Side-chain edits in a minibinder against a TfoX N-terminal domain-containing protein

A surface that mixes aromatic rings with positive charges poses a double problem: a binder has to shield the rings from water without stranding the charged groups beside them. The site on this TfoX N-terminal domain-containing protein from Bacteroidota was such a surface, built from strands and loops, and a 65-residue minibinder faced it with two helices. All structures and outcomes below were computed, with the predicted interface as the basis for comparison, and none was measured.

Target sequence: MLFNMNHPLAPYIKTIECIESQLFWKPSLKVGKHHFACFFKEALVVKIGAEAIQHRSKEFIGSELFDPSGKGRPMKDWLQIPVEYEAHWEHLISDAYNRATADL

Starting binder sequence: QSIEEKIEFLEENLEAMLEYFESVLEEAKEDEEDTEEFIEEDADWFQFMFQQFRQFALELIEELQ

Each variant was made from the current lead, initially the starting binder, and compared with it. Residues belong to the binder unless assigned to the target.

The edit p.Phe56Leu replaced a helix 2 ring that rested on target Trp25. Predicted binding was greatly reduced. Leu56 only grazed the indole, and Glu8 gained a salt bridge to target Lys30. In this setting, the smaller side chain probably left the tryptophan less well covered.

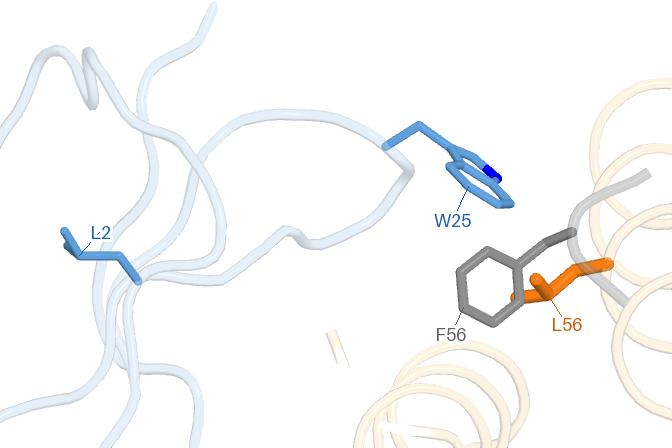
The edit p.Phe56Leu near target Leu2 and Trp25, with the old side chain in gray, the new one in orange and target residues in blue. Dashes in these pictures mark polar contacts in a single prediction; some don't hold up in repeat predictions, and the text doesn't count them.

One variant combined p.Lys6Tyr, p.Val24Trp and p.Phe53Trp. Lys6 had no stable partner, Val24 touched target Arg73, and Phe53 lay against target Trp25. It came out behind in the prediction. Tyr6 reached target Leu2 and Trp24 stayed on target Arg73, but Trp53 hardly met target Trp25. The larger rings may have fitted poorly, though none was tested alone.

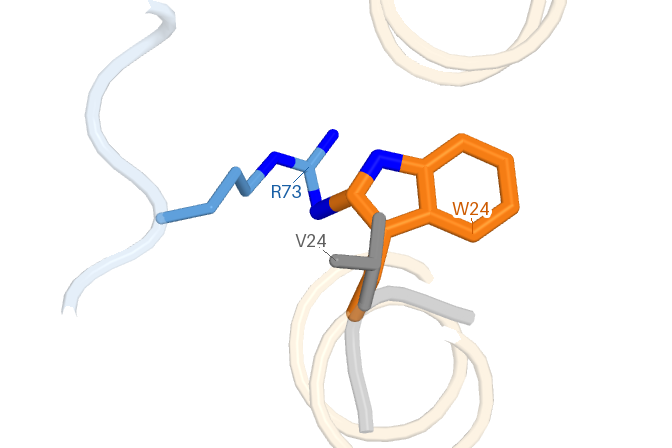
The edit p.Val24Trp beside target Arg73.

The edits p.Phe9Leu, p.Tyr20Trp and p.Val24Ser all fell in helix 1. Phe9 had touched target Gln22 and Trp25, and Val24 target Arg73. Tyr20 had nestled among target Phe24, Pro68, Arg73 and Met75, hydrogen bonding to target Ser69 and the Arg73 backbone. Predicted binding was essentially unchanged. Leu9 kept only target Gln22, Ser24 stayed on target Arg73, and Trp20 lost target Met75 and the hydrogen bond to target Ser69. Asn13 gained a bond to the target Trp25 backbone, so gains and losses may have cancelled.

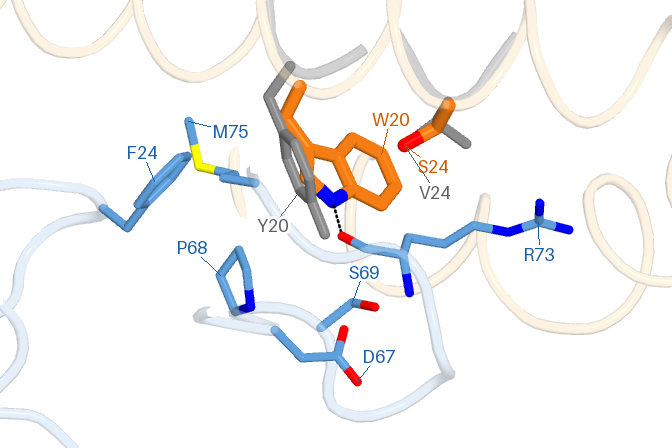
The edits p.Tyr20Trp and p.Val24Ser with target Phe24, Asp67, Pro68, Ser69, Arg73 and Met75.

In the variant with p.Lys6Val, p.Glu12Asp and p.Asp42Ala, the first edit concerned a residue free of steady contacts. Glu12 had paired with target Lys30, touched Lys33 and hydrogen bonded to His35, while Asp42 had paired with target Arg73. Predicted affinity was lower. Asp12 retained only the salt bridge, and neither Val6 nor Ala42 engaged the target. Shortening one acid and removing another plausibly weakened the hold on these basic residues.

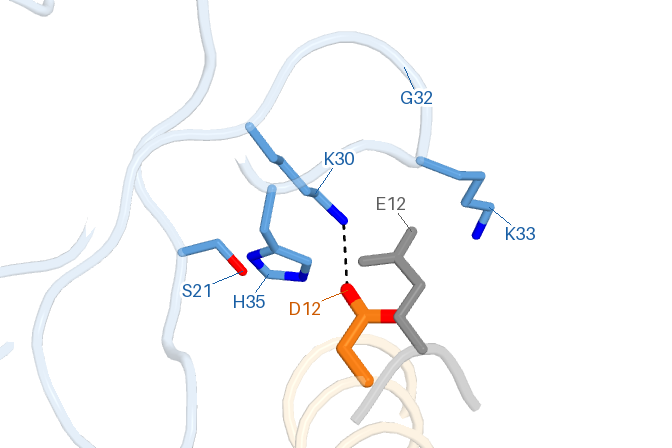
The edit p.Glu12Asp with target Ser21, Lys30, Gly32, Lys33 and His35.

The edits p.Met17Phe, p.Gln52Gly and p.Phe53Ala altered the cover of the target's aromatic residues: Met17 had met target Phe24, and the other two target Trp25. The variant underperformed badly in silico, and no reliable binding mode emerged. Crowding at position 17 or a helix loosened by glycine could have contributed, but the edits could not be separated.

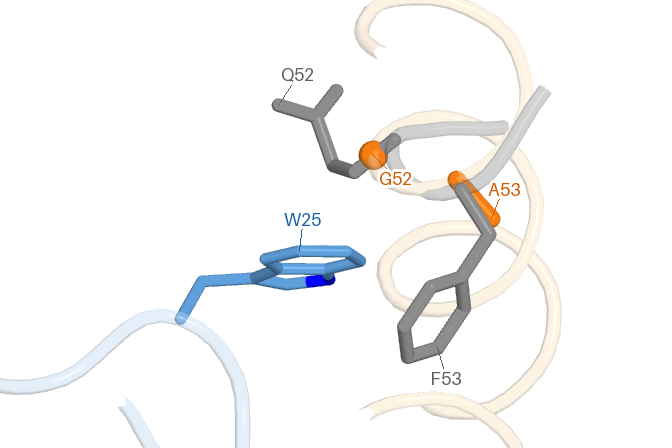
The edits p.Phe53Ala and p.Gln52Gly near target Trp25.

Another variant carried p.Phe9Ala, p.Asn13Arg and p.Tyr20Arg. Besides the two rings described above, it replaced Asn13, which touched target Leu23 and hydrogen bonded to the backbone of target Gln22 and Phe24. The combination was computed to be highly unfavorable, and the binder could not be placed with confidence. Arginines were probably poor substitutes near a surface already rich in positive charge.

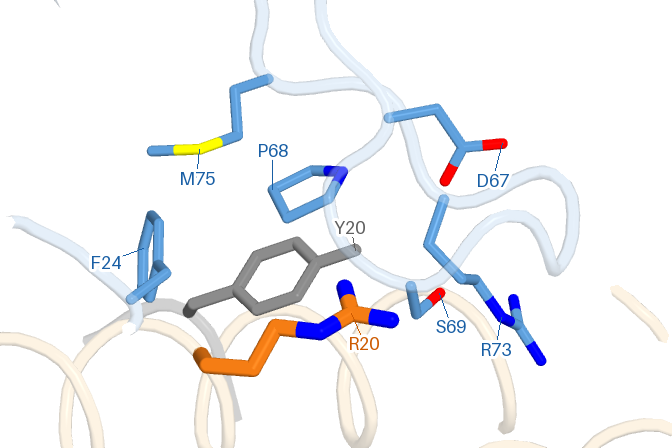
The edit p.Tyr20Arg, laid onto the earlier design's pose, with target Phe24, Asp67, Pro68, Ser69, Arg73 and Met75.

Alone, p.Asn13Tyr exchanged that backbone-binding amide for an aromatic ring. Predicted affinity was far lower, again without a dependable complex. A compact amide can both donate and accept hydrogen bonds along an exposed backbone, and tyrosine was probably too bulky to take its place.

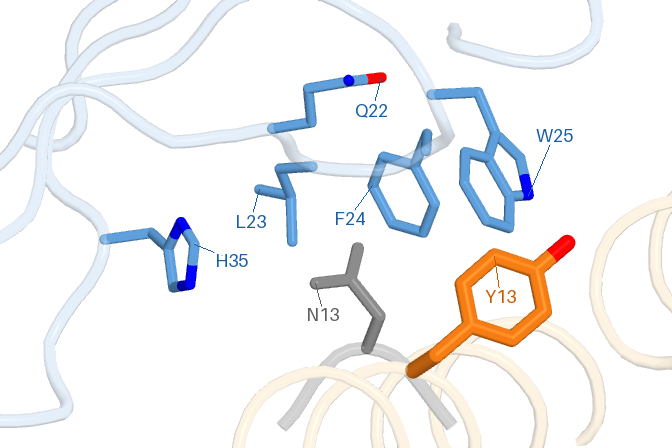
The edit p.Asn13Tyr, laid onto the earlier design's pose, with target Gln22, Leu23, Phe24, Trp25 and His35.

The single edit p.Val24Ser changed the branched side chain next to target Arg73. Predicted binding was improved, and this variant became the current lead. Ser24 still touched the arginine, while Tyr20 added a hydrogen bond to the target Ser69 backbone, Asp42 reached target Lys71, and Glu12 settled against target His35. A small polar residue may have let the helices sit more comfortably against the charged loop.

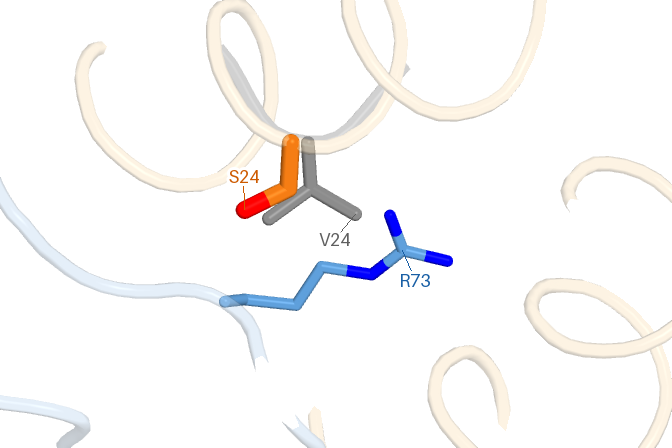
The edit p.Val24Ser beside target Arg73.

In helix 2, p.Thr35Asp added a charge where the threonine had no lasting target contact. The variant came out behind in the prediction. Asp35 also found no partner. Tyr20 lost its contact with target Phe24 and small contacts appeared elsewhere, but these shifts gave no clear explanation.

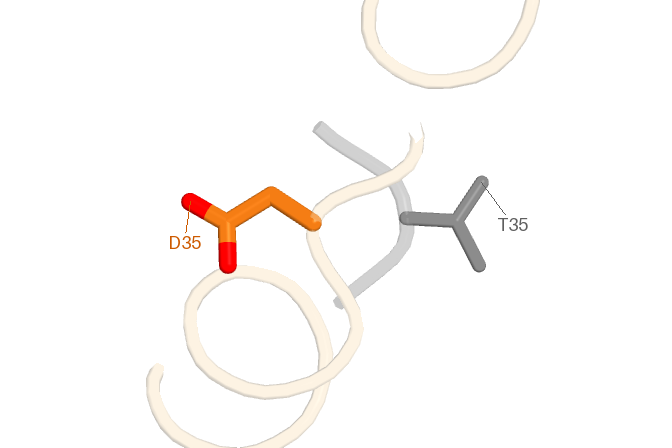
The edit p.Thr35Asp, with the old binder laid onto the new pose and no target residue close enough to be drawn.

The edits p.Tyr20Trp, p.Phe53Ala and p.Phe56Leu replaced the tyrosine lodged between target Phe24 and the Arg73 loop, along with both phenylalanines on target Trp25. Predicted binding was sharply reduced. Trp20 lost target Phe24 and its hydrogen bonds to target Ser69. Ala53 still touched target Trp25, but Leu56 did not. Glu27 switched from target Arg73 to Lys76, and Glu19 approached the like-charged target Asp77, suggesting that the binder had shifted.

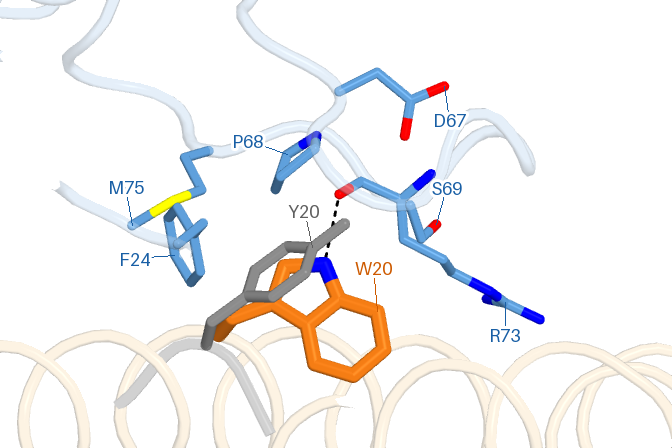
The edit p.Tyr20Trp with target Phe24, Asp67, Pro68, Ser69, Arg73 and Met75.

At the amino terminus, p.Gln1Met replaced a residue that only brushed target Met1 and Leu2. Predicted affinity stayed about the same. The methionine made no steady contact, and a new Glu8 bridge to target Lys30 may have balanced the loss of the Glu27 bridge to target Arg73.

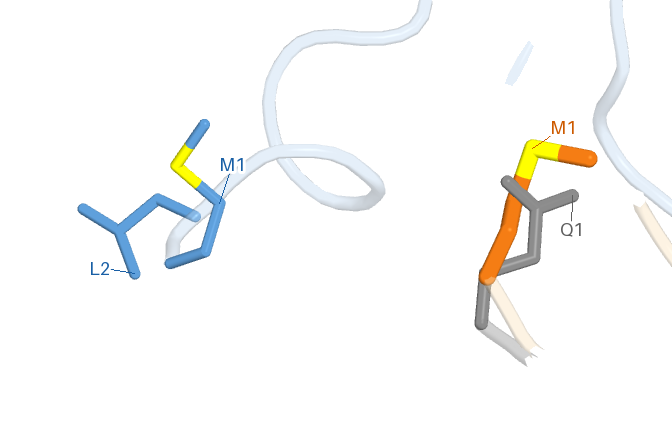
The edit p.Gln1Met near target Met1 and Leu2.

The same lightly engaged glutamine was replaced in p.Gln1Tyr. This variant underperformed the current lead in silico. Tyr1 lay on target Phe3 and Phe9 reached target Leu2, while Glu12 no longer leaned on target His35. Extra contact with the target's terminus apparently offered little.

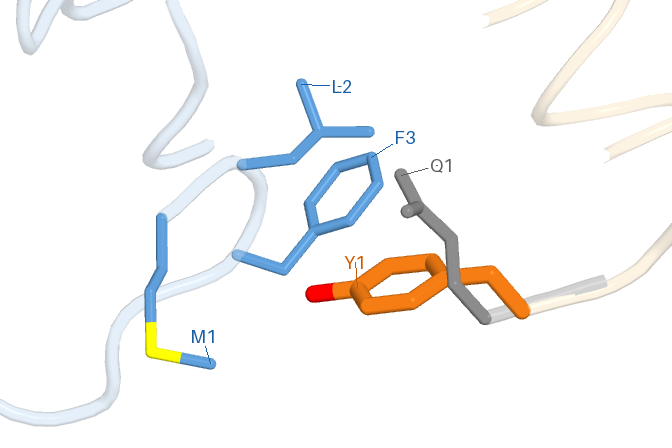
The edit p.Gln1Tyr near target Met1, Leu2 and Phe3.

Three acids were replaced by p.Glu12Lys, p.Glu27Asn and p.Asp34Trp. Glu12 had engaged target Lys30, Lys33 and His35, and the other two had formed salt bridges with target Arg73. The variant came out far behind in the prediction and yielded no trustworthy placement. Losing negative charge at both basic patches, and putting a lysine beside the target's lysines, was the likely cause.

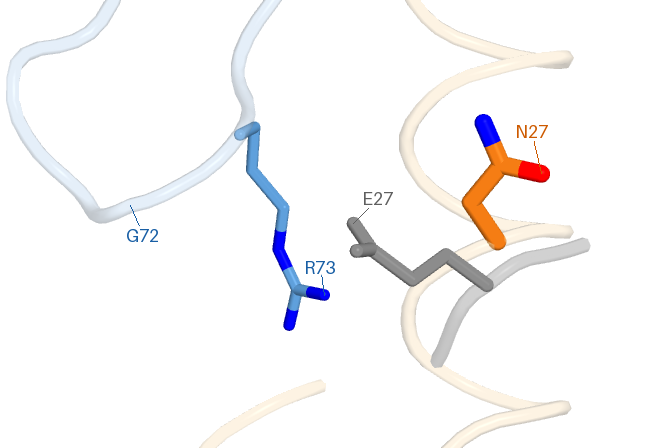
The edit p.Glu27Asn, laid onto the earlier design's pose, with target Gly72 and Arg73.

The edit p.Glu41Lys reversed a charge in marginal contact with target Lys71. Predicted binding was effectively unchanged. Lys41 lay along that lysine and hydrogen bonded to its backbone, but sat near the positive target Arg73, which gave up Glu27 and Asp34 and paired with Glu33. The new contacts seemed to offset the electrostatic cost.

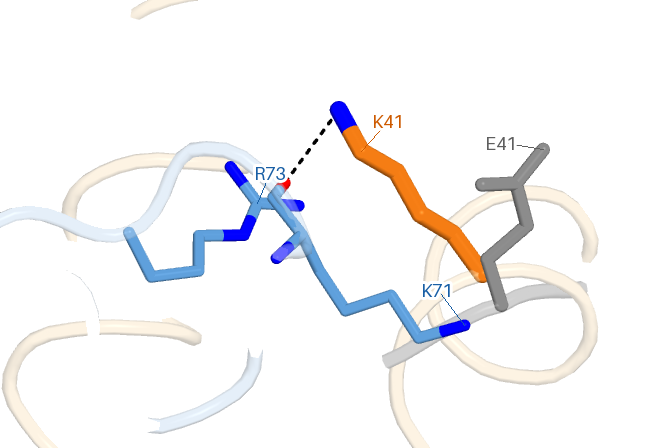
The edit p.Glu41Lys with target Lys71 and Arg73.

The edits p.Glu8Gln, p.Glu41Asn and p.Trp45Tyr were made together. Glu8 had skimmed target Lys30, Gly32 and Lys33, Glu41 had skimmed target Lys71, and Trp45 had covered target Pro68 and Ser69. The set was computed to be unfavorable. Contacts changed little, so weaker long-range attraction or the smaller ring at position 45 remained only possible explanations.

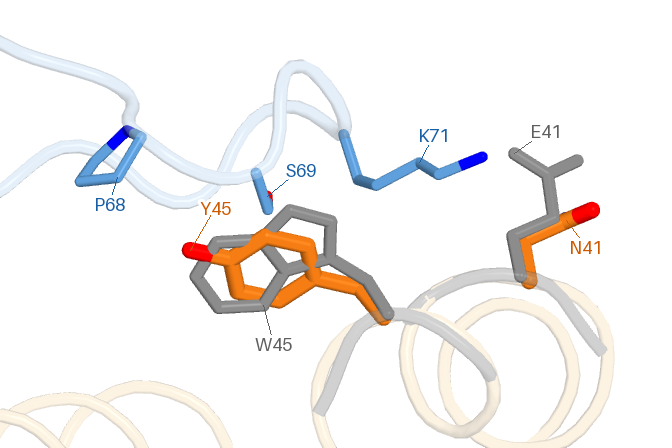
The edits p.Trp45Tyr and p.Glu41Asn with target Pro68, Ser69 and Lys71.

On its own, p.Phe9Leu replaced the ring lying on target Gln22 and Trp25. Predicted affinity was higher, and the variant became the current lead, retaining Ser24. Leu9 touched only target Gln22, but Leu10 now reached target Trp25, Asn13 bonded to that residue's backbone, and Glu8 paired with target Lys30. Less bulk probably allowed helix 1 closer to the strand. These gains also suggested that Trp20 had held back the earlier variant containing both Leu9 and Ser24.

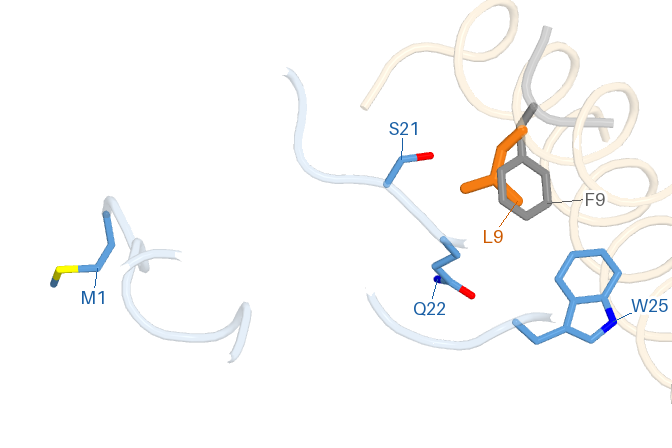
The edit p.Phe9Leu with target Met1, Ser21, Gln22 and Trp25.

The edits p.Ile3Val, p.Phe53Ala and p.Phe56Leu trimmed an isoleucine with no steady contact and the two rings on target Trp25. The variant outperformed the current lead in silico and replaced it. Val3 remained unengaged, while Ala53 and Leu56 both contacted target Trp25, which Leu10 no longer did. Glu11 gained a salt bridge to target Lys33. Since Leu56 had fared poorly before, the smaller pair may have needed Leu9 and Tyr20 to seat properly, although no single edit could be credited.

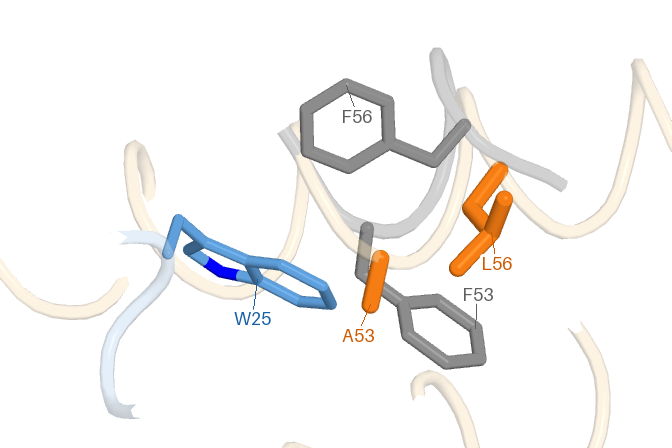
The edits p.Phe53Ala and p.Phe56Leu near target Trp25.

This variant was the best overall, carrying p.Ile3Val, p.Phe9Leu, p.Val24Ser, p.Phe53Ala and p.Phe56Leu. Its predicted binding was greatly improved over the start, and its interface was modelled with confidence.

Final binder sequence: QSVEEKIELLEENLEAMLEYFESSLEEAKEDEEDTEEFIEEDADWFQFMFQQARQLALELIEELQ

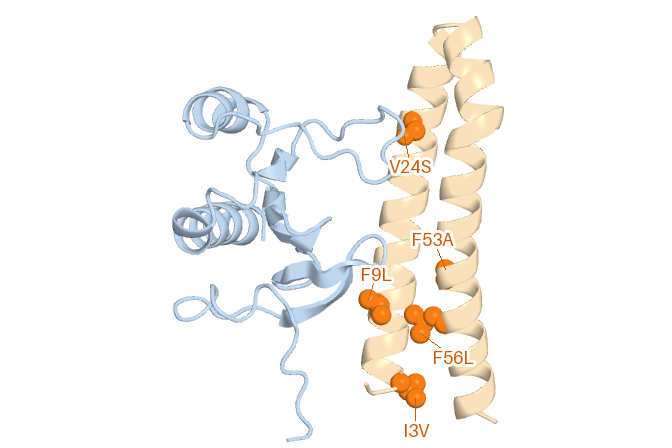
The whole final complex, with the target in pale blue, the binder in pale orange and side chains that differ from the start as orange spheres.

Overall, the predictions favored a compact amide, Asn13, against the backbone of target Gln22, Phe24 and Trp25, and Tyr20 for both ring packing and hydrogen bonding at the target Ser69 loop, with Trp45 nearby. Target Phe24 and Trp25 were best enclosed by mostly nonpolar side chains, including Leu9, Met17, Met49, Ala53 and Leu56, the last two favored only in combination. Small, polar Ser24 suited target Arg73. The best model also set Glu8, Glu11 and Glu12 against target Lys30 and Lys33, and Glu27, Asp34, Glu41 and Asp42 against target Lys71 and Arg73. The predictions argued against bulk at position 13, an isolated reduction at position 56 and an aromatic ring at position 1, and, less directly, against replacing Tyr20 or stripping several acids at once.